A lone tyrosine, set on a helix just ahead of an aspartate, was the most distinctive residue of the site on this target, a putative pterin-4-alpha-carbinolamine dehydratase from Paenibacillus. The binder was a nanobody. Every effect described here was derived from computer-predicted structures evaluated at the interface, and none was measured.

The target sequence: MAAANKLSYDQVAVKLAGLNGWNLRDERTIEKTYECRDFKTAIDFVRRVADVAESLKHHPFIKVDDRRVTMQLSTHDAGGLTDLDFTSAVQYDGVLPVA

The starting nanobody: QVQLVESGGGLVQPGGSLRLSCAASGFSFADPNLVFLGWFRQAPGQGLEAVAAILRSERSTYYADSVKGRFTISRDNSKNTLYLQMNSLRAEDTAVYYCAANEMTGPRPLDMKYYWGQGTLVTVSS

A model of the two together, with the target as the first chain:
């Protein structure tokens, strides 16, 4: 239940400051676009994100446009953003291939 | 125009204490658009970590789990200054510490801006 507690706007502002490239899309959603080396690298990245998402039992919206991957995170059951969205964002950033 | 200047960093032994200060100019802590005042840190090769923050409400504070019970955030409105009292310091606390503020810059909830200091180095070593 603690992971389902909706964060206030002020709490979101603090947690967002600790991320790189993640921004509010709206009051309930954070978003980041990753630029991968090529399309195959983008698909490999998505596959590794899927593994993390299954482990967390928390799944992002994912859009792939050639080598660009856009991810959105929200906790629909909480009606907004929770700690789990930010934990997810950190872990997704950690699986980005470096070259 | 908005400036945040940190001070108080240095070398300290494990178990020791330091007090960081962040002097603000170009805005007032009473500004109704101010969302938070806080401290962040970055160890070499690591991402930025939120350490502690005072939210618009005085009764709403944030502390990272790793610092709860050891660090205390506070502010002095008469000096327009934010503080971080760091006690029981550990090697893991070694980092550059940044003061940060966030404000709403327009009528939409998505209109926000961050201000950052230049950082002050804290080294915890024997």
């Amino acid at each position: 239940m603690a992971a389902a507690n909706k964060l206030s706007y002020d709490q979101v502002a603090v947690k967002l400051a600790g991320l790189n490239g993640w921004n509010l899309r709206d009051e309930r959603t954070i978003e980041k676009t990753y630029e991968c080396r090529d399309f195959k690298t983008a698909i490999d990245f998505v596959r590794r994100v899927a593994d993390v998402a299954e482990s967390l039992k928390h799944h992002p919206f994912i859009k792939v446009d050639d080598r660009r991957v856009t991810m959105q995170l929200s906790t629909h059951d909480a009606g907004g953003l929770t700690d789990l969205d930010f934990t997810s964002a950190v872990q997704y950033d950690g699986v980005l291939p470096v070259a | 125009q908005v400036q945040l200047v940190e001070s108080g960093g240095g070398l300290v032994q494990p178990g020791g204490s330091l007090r960081l200060s962040c002097a603000a100019s170009g805005f007032s802590f009473a500004d109704p658009n101010l969302v938070f005042l806080g401290w962040f840190r970055q160890a070499p090769g690591q991402g930025l970590e939120a350490v502690a923050a005072i939210l618009r409400s005085e009764r709403s504070t944030y502390y990272a789990d790793s610092v709860k019970g050891r660090f205390t955030i506070s502010r002095d409105n008469s000096k327009n200054t934010l503080y971080l009292q760091m006690n029981s310091l550990r090697a893991e606390d070694t980092a550059v510490y940044y003061c940060a503020a966030n404000e709403m810059t327009g009528p939409r909830p998505l209109d926000m801006k961050y201000y950052w200091g230049q950082g002050t180095l804290v080294t915890v070593s024997s």

Numbering runs sequentially along each chain and follows no antibody scheme. Beyond Y9 and D10, the target helix presented a face of small residues, A13, V14, A17 and G18, and beside it lay a strand carrying L24, R25 and D26. The nanobody met the helix with all three CDRs and part of its framework, while CDR3 also reached the strand. Each candidate was made from the best design so far, the incumbent, and compared with it.

The first candidate carried L55K/Y114F. In CDR2, L55 had rested against target D10, while Y114 in CDR3 had covered target A13 and A17 and hydrogen-bonded to the A13 backbone. Predicted affinity decreased sharply, and the nanobody could not be placed reliably. Phenylalanine lacks the hydroxyl for that bond and lysine puts a charge where a nonpolar group had been, so either could have been responsible.

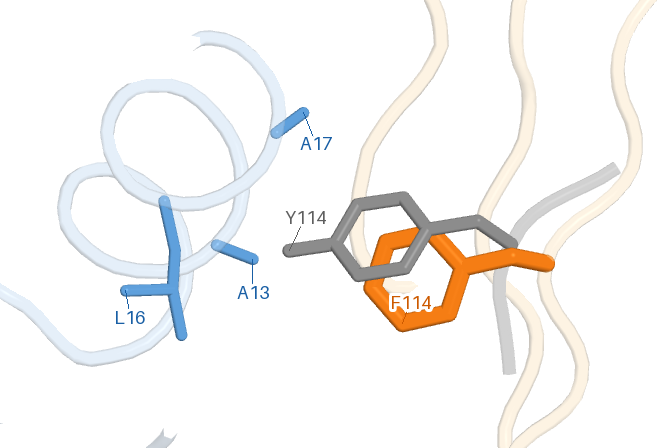
Y114F near target A13, L16 and A17, with the variant laid onto the earlier pose, the old side chain gray, the new one orange and target residues blue. Each close-up shows one of several predicted models, with close polar atoms joined by dashes; the text goes by what most predictions agree on, which may be fewer bonds.

Y114H alone replaced the same tyrosine over target A13 and A17. Computed binding went far down, again with no trustworthy model of the complex. Histidine can form hydrogen bonds, but it is shorter and probably could not reach the backbone that tyrosine had engaged.

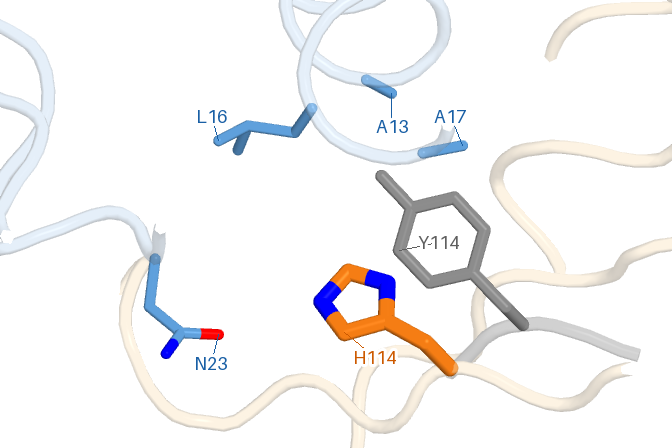
Y114H with target A13, L16, A17 and N23.

M104L changed a CDR3 methionine that lay against target Y9. Predicted binding was essentially unchanged, and the starting design remained the incumbent. Leucine still touched Y9, and binder M112 picked up a contact with target A13. The tyrosine ring seemed to accept either nonpolar neighbour at position 104.

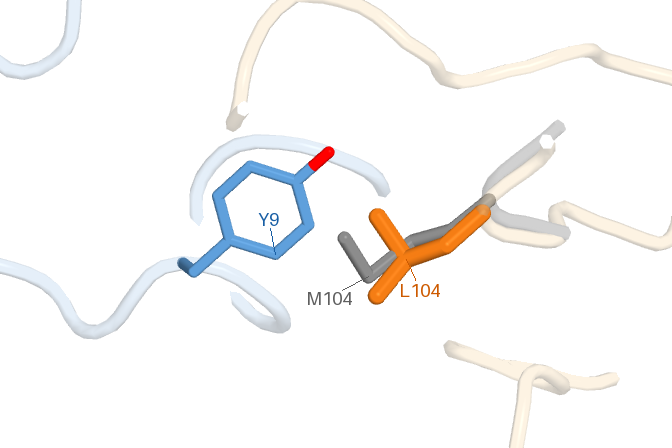
M104L beside target Y9.

Next came S57R, at a CDR2 serine with no consistent contact with the target. Predicted affinity increased, and this candidate became the incumbent. The arginine lay against target Y9 and D10 and made a backbone hydrogen bond to D10. Its neighbours changed too: binder E58 gained a hydrogen bond to target S8 and a backbone one to D10, while binder R56 gave up its packing and salt bridge with D10. Farther away, framework L48 met target G18. A long cationic side chain suits an aromatic ring next to a carboxylate, though the benefit may have owed as much to the resettling of the loop.

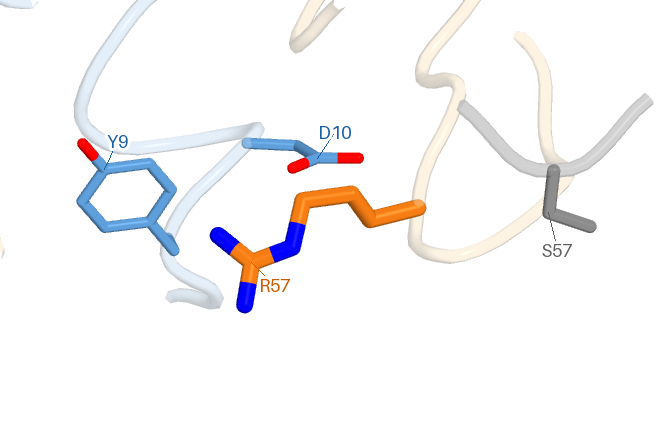
S57R with target Y9 and D10, the old binder laid onto the new pose.

On that background, L55Y replaced the leucine touching target D10. The substitution was expected to hurt badly, and no dependable binding orientation emerged. The aromatic ring was plausibly too large for the space between CDR2 and the helix.

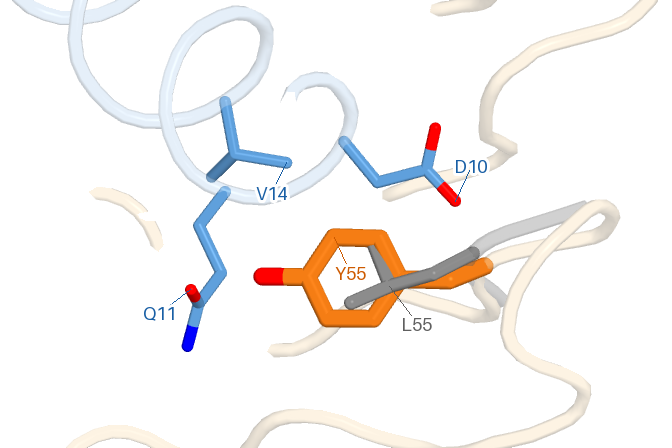
L55Y near target D10, Q11 and V14.

M112V altered the CDR3 methionine that now spanned target Y9 and A13. Predicted binding was greatly reduced, leaving the complex too uncertain for contacts to be read. Valine is short and branches next to the backbone, so it probably could not fill the space that methionine had reached.

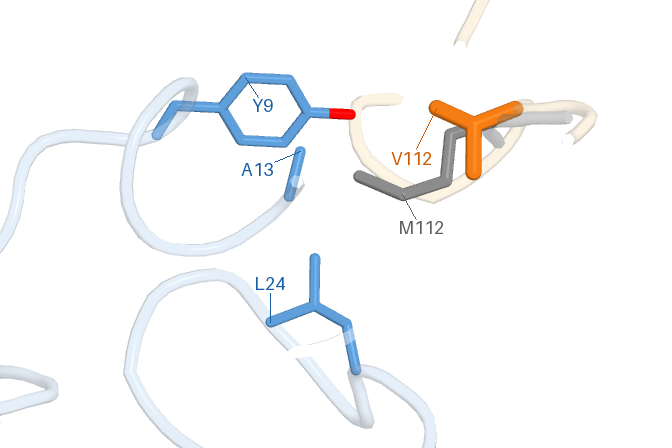
M112V with target Y9, A13 and L24.

Y114H was then tried with R57 present, the tyrosine still bonded to the backbone of target A13 and lying over A13 and A17. Computed binding went down. This time the model could be interpreted: histidine kept A17 but lost both the hydrogen bond and the packing at A13, supporting the idea that it was too short.

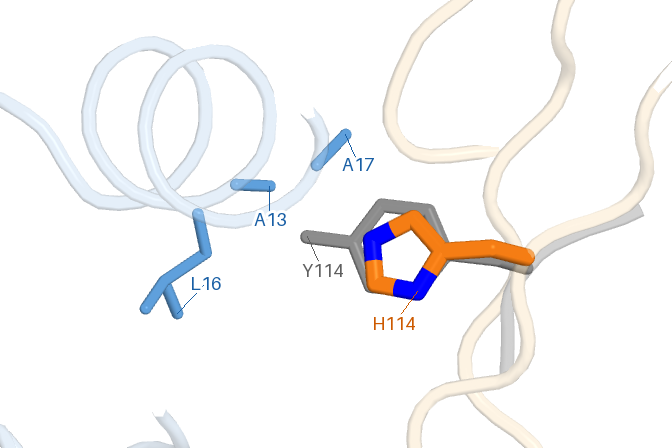
Y114H beside target A13, L16 and A17.

V35L/L55I combined two conservative substitutions. V35 in CDR1 had touched target Y9 and D10, and L55 had touched D10. Predicted affinity decreased steeply, and the nanobody found no well-defined position. Both side chains stayed aliphatic, which suggested a strict requirement for shape around D10, although the blame could not be assigned to either.

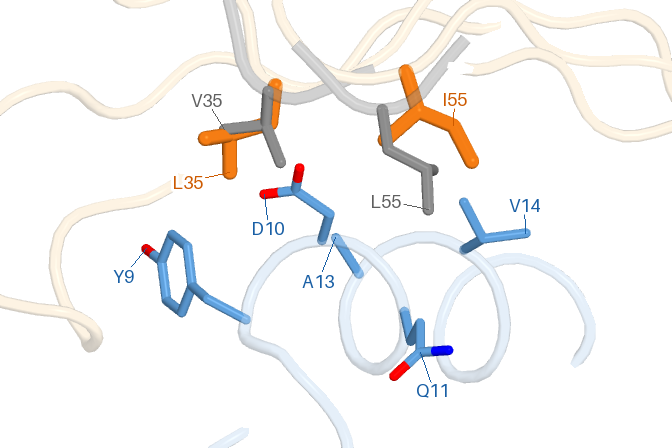
V35L/L55I with target Y9, D10, Q11, A13 and V14.

In A30L/L110V, the CDR1 alanine had made no lasting target contact, whereas L110 in CDR3 had been resting on target L24 and R25. Predicted binding was improved, and both substitutions were carried forward. V110 touched L24 and D26, and L30 still had no regular partner. A compact valine may have sat better against the strand, but an indirect effect of L30 could not be excluded.

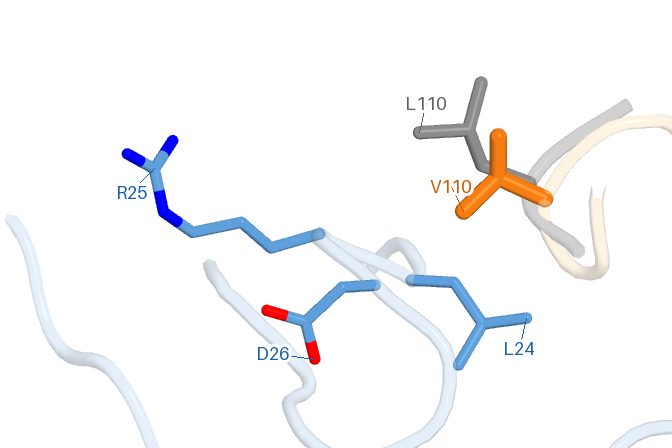
L110V against target L24, R25 and D26.

R59D reversed the charge of a CDR2 residue that had no stable contact with the target. Computed binding stayed about level, and the substitution was not kept. The aspartate did not engage the target either, which probably explained the indifference. Binder E58 came close to the like charge of target D10 without an evident net cost.

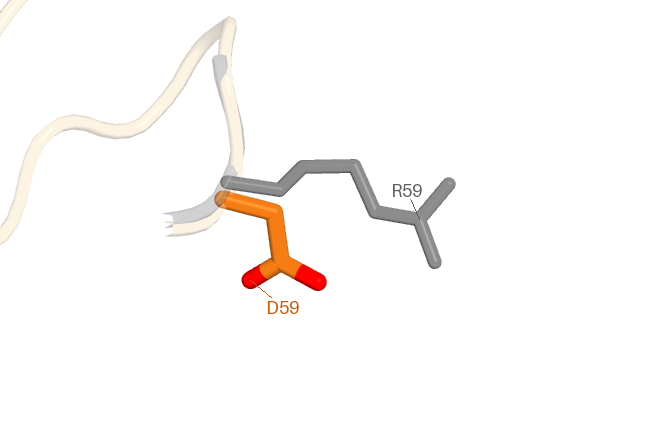
R59D, with no target residue near enough to draw.

Y114H was also made in the incumbent bearing L30 and V110, where the tyrosine held its usual contacts with target A13 and A17. Predicted affinity decreased by a wide margin. Histidine again retained only A17, and a new contact between framework F40 and target G18 did not compensate. The tyrosine's hold on A13 appeared to matter in each background.

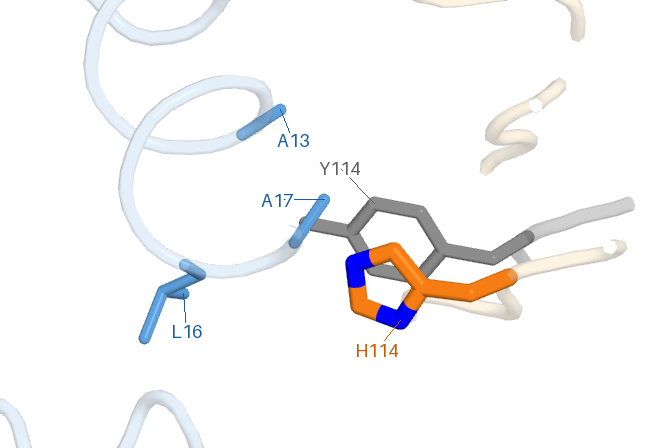
Y114H and the nearby target residues A13, L16 and A17.

R57K/M112I changed two neighbours of target Y9. R57 had also touched D10 and bonded to it through the backbone, and M112 by now reached target A13 and L24 as well. Together the substitutions were expected to hurt severely. Lysine kept the D10 interactions but lost Y9, isoleucine kept only Y9, and binder E58 sat near the charge of D10. Losing either the flat guanidinium group or the reach of methionine could have mattered, and this candidate did not separate them.

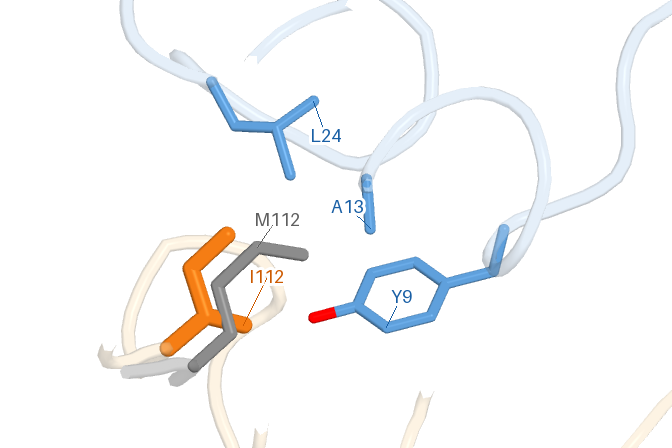
M112I with target Y9, A13 and L24.

F36L/Y114H replaced two aromatics on the helix face, where F36 of CDR1 had covered target A13 and V14 and Y114 had covered A13 and A17. Computed binding went down heavily, with no credible arrangement of the two chains. Small target residues probably need broad rings to cover them, but since Y114H had been damaging alone, the cost of F36L remained unknown.

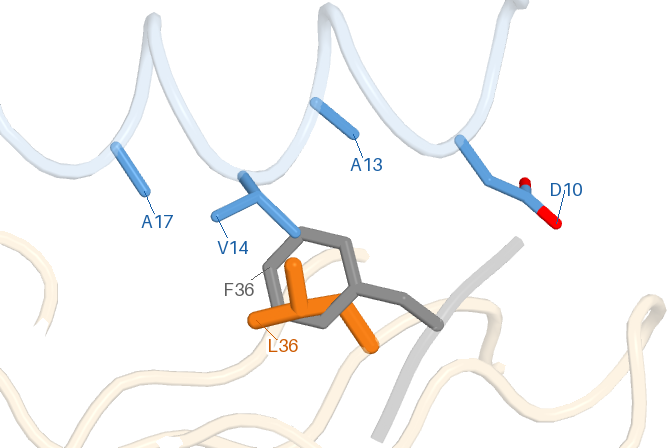
F36L near target D10, A13, V14 and A17.

P109S replaced a CDR3 proline that touched target E27 and made a backbone hydrogen bond to target Y9. Predicted binding was about the same, so the incumbent stood. Serine preserved both interactions and added packing against Y9. A bond made by the main chain presumably had little need of the proline ring.

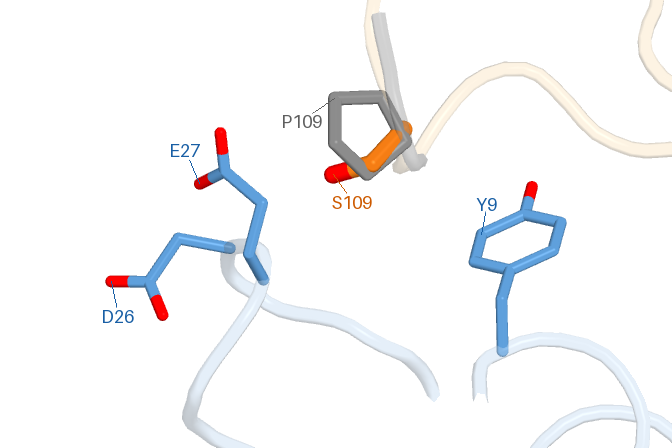
P109S with target Y9, D26 and E27.

M104V put a smaller, branched residue in place of the methionine beside target Y9. It was expected neither to help nor to hurt appreciably, and methionine was retained. Valine maintained the Y9 contact, as leucine had, suggesting that a modest nonpolar surface was sufficient here.

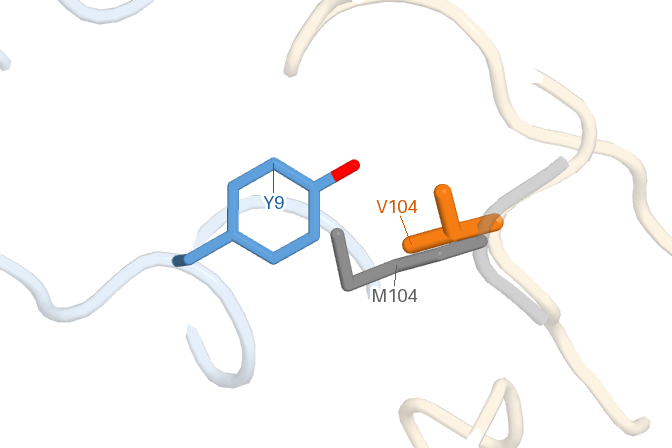
M104V next to target Y9.

With M112L, leucine took the place of the methionine lying among target Y9, A13 and L24. Predicted binding was reduced. Leucine held Y9 and L24 but lost A13; in addition, framework L48 left target G18 and binder E58 approached the negative charge of D10. Taken with the valine and isoleucine candidates, this suggested that a long, unbranched chain was best able to reach all of those partners.

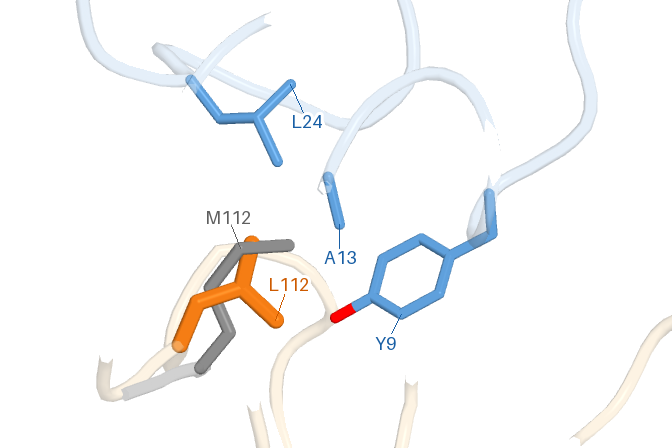
M112L among target Y9, A13 and L24.

L55N exchanged the leucine against target D10 for a polar residue of similar size. Predicted affinity decreased greatly, and the model gave no reliable placement. Excess bulk could not explain this one, so with L55Y it pointed to a position that needed both moderate size and nonpolar character, even beside an aspartate.

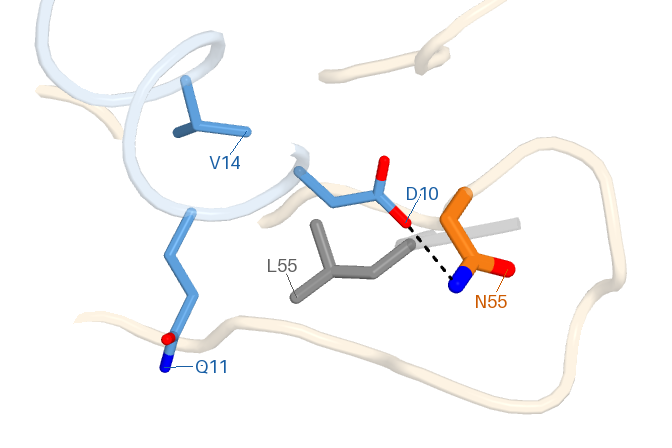
L55N with target D10, Q11 and V14.

R56M replaced a CDR2 arginine whose only remaining interaction was a backbone hydrogen bond to target D10. Computed binding went up, and the candidate became the incumbent. Methionine made the same backbone bond and nothing new, so the contacts did not explain the gain. The salt bridge had already gone with S57R, which may be why the charge was dispensable.

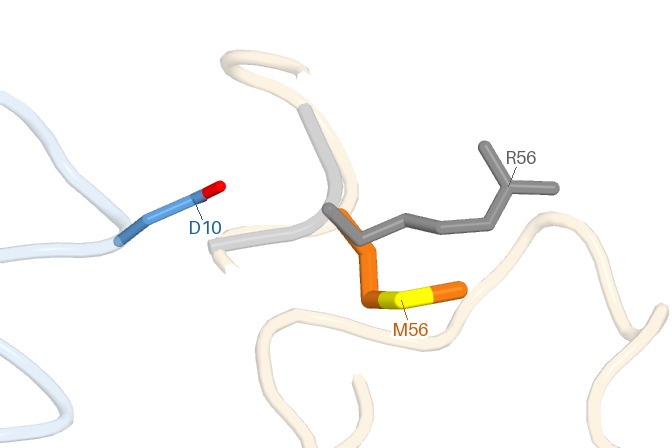
R56M beside target D10.

The best design of the series was therefore A30L/R56M/S57R/L110V, with predicted binding greatly improved over the start and a confidently modelled interface.

Its sequence: QVQLVESGGGLVQPGGSLRLSCAASGFSFLDPNLVFLGWFRQAPGQGLEAVAAILMRERSTYYADSVKGRFTISRDNSKNTLYLQMNSLRAEDTAVYYCAANEMTGPRPVDMKYYWGQGTLVTVSS

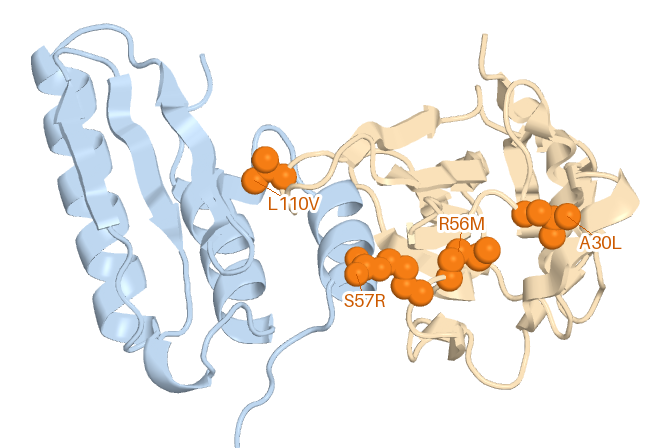
The final complex, with the target pale blue, the binder pale orange and the side chains that differ from the start as orange spheres.

The predictions favored a binder that enclosed target Y9 and D10 and covered the small residues farther along the helix. In CDR3, that meant tyrosine at 114, long enough to hydrogen-bond to the backbone of target A13, and methionine at 112, spanning target Y9, A13 and L24. In CDR2, it meant leucine at 55 and arginine at 57, with the backbone of residues 56 to 58 bonding to target D10 and methionine preferred to arginine at 56 once R57 was present. Valine at 110, against the target strand, was favored in company with L30. Binder V35, F36, F40, L48 and W116 completed the nonpolar cover of the helix, though none was tested alone.

Binder positions 59, 104 and 109 tolerated the substitutions tried. What the predictions argued against was histidine at 114, branched side chains at 112, bulky or polar ones at 55, and reshaping 35 and 55 together, however conservative the exchange looked.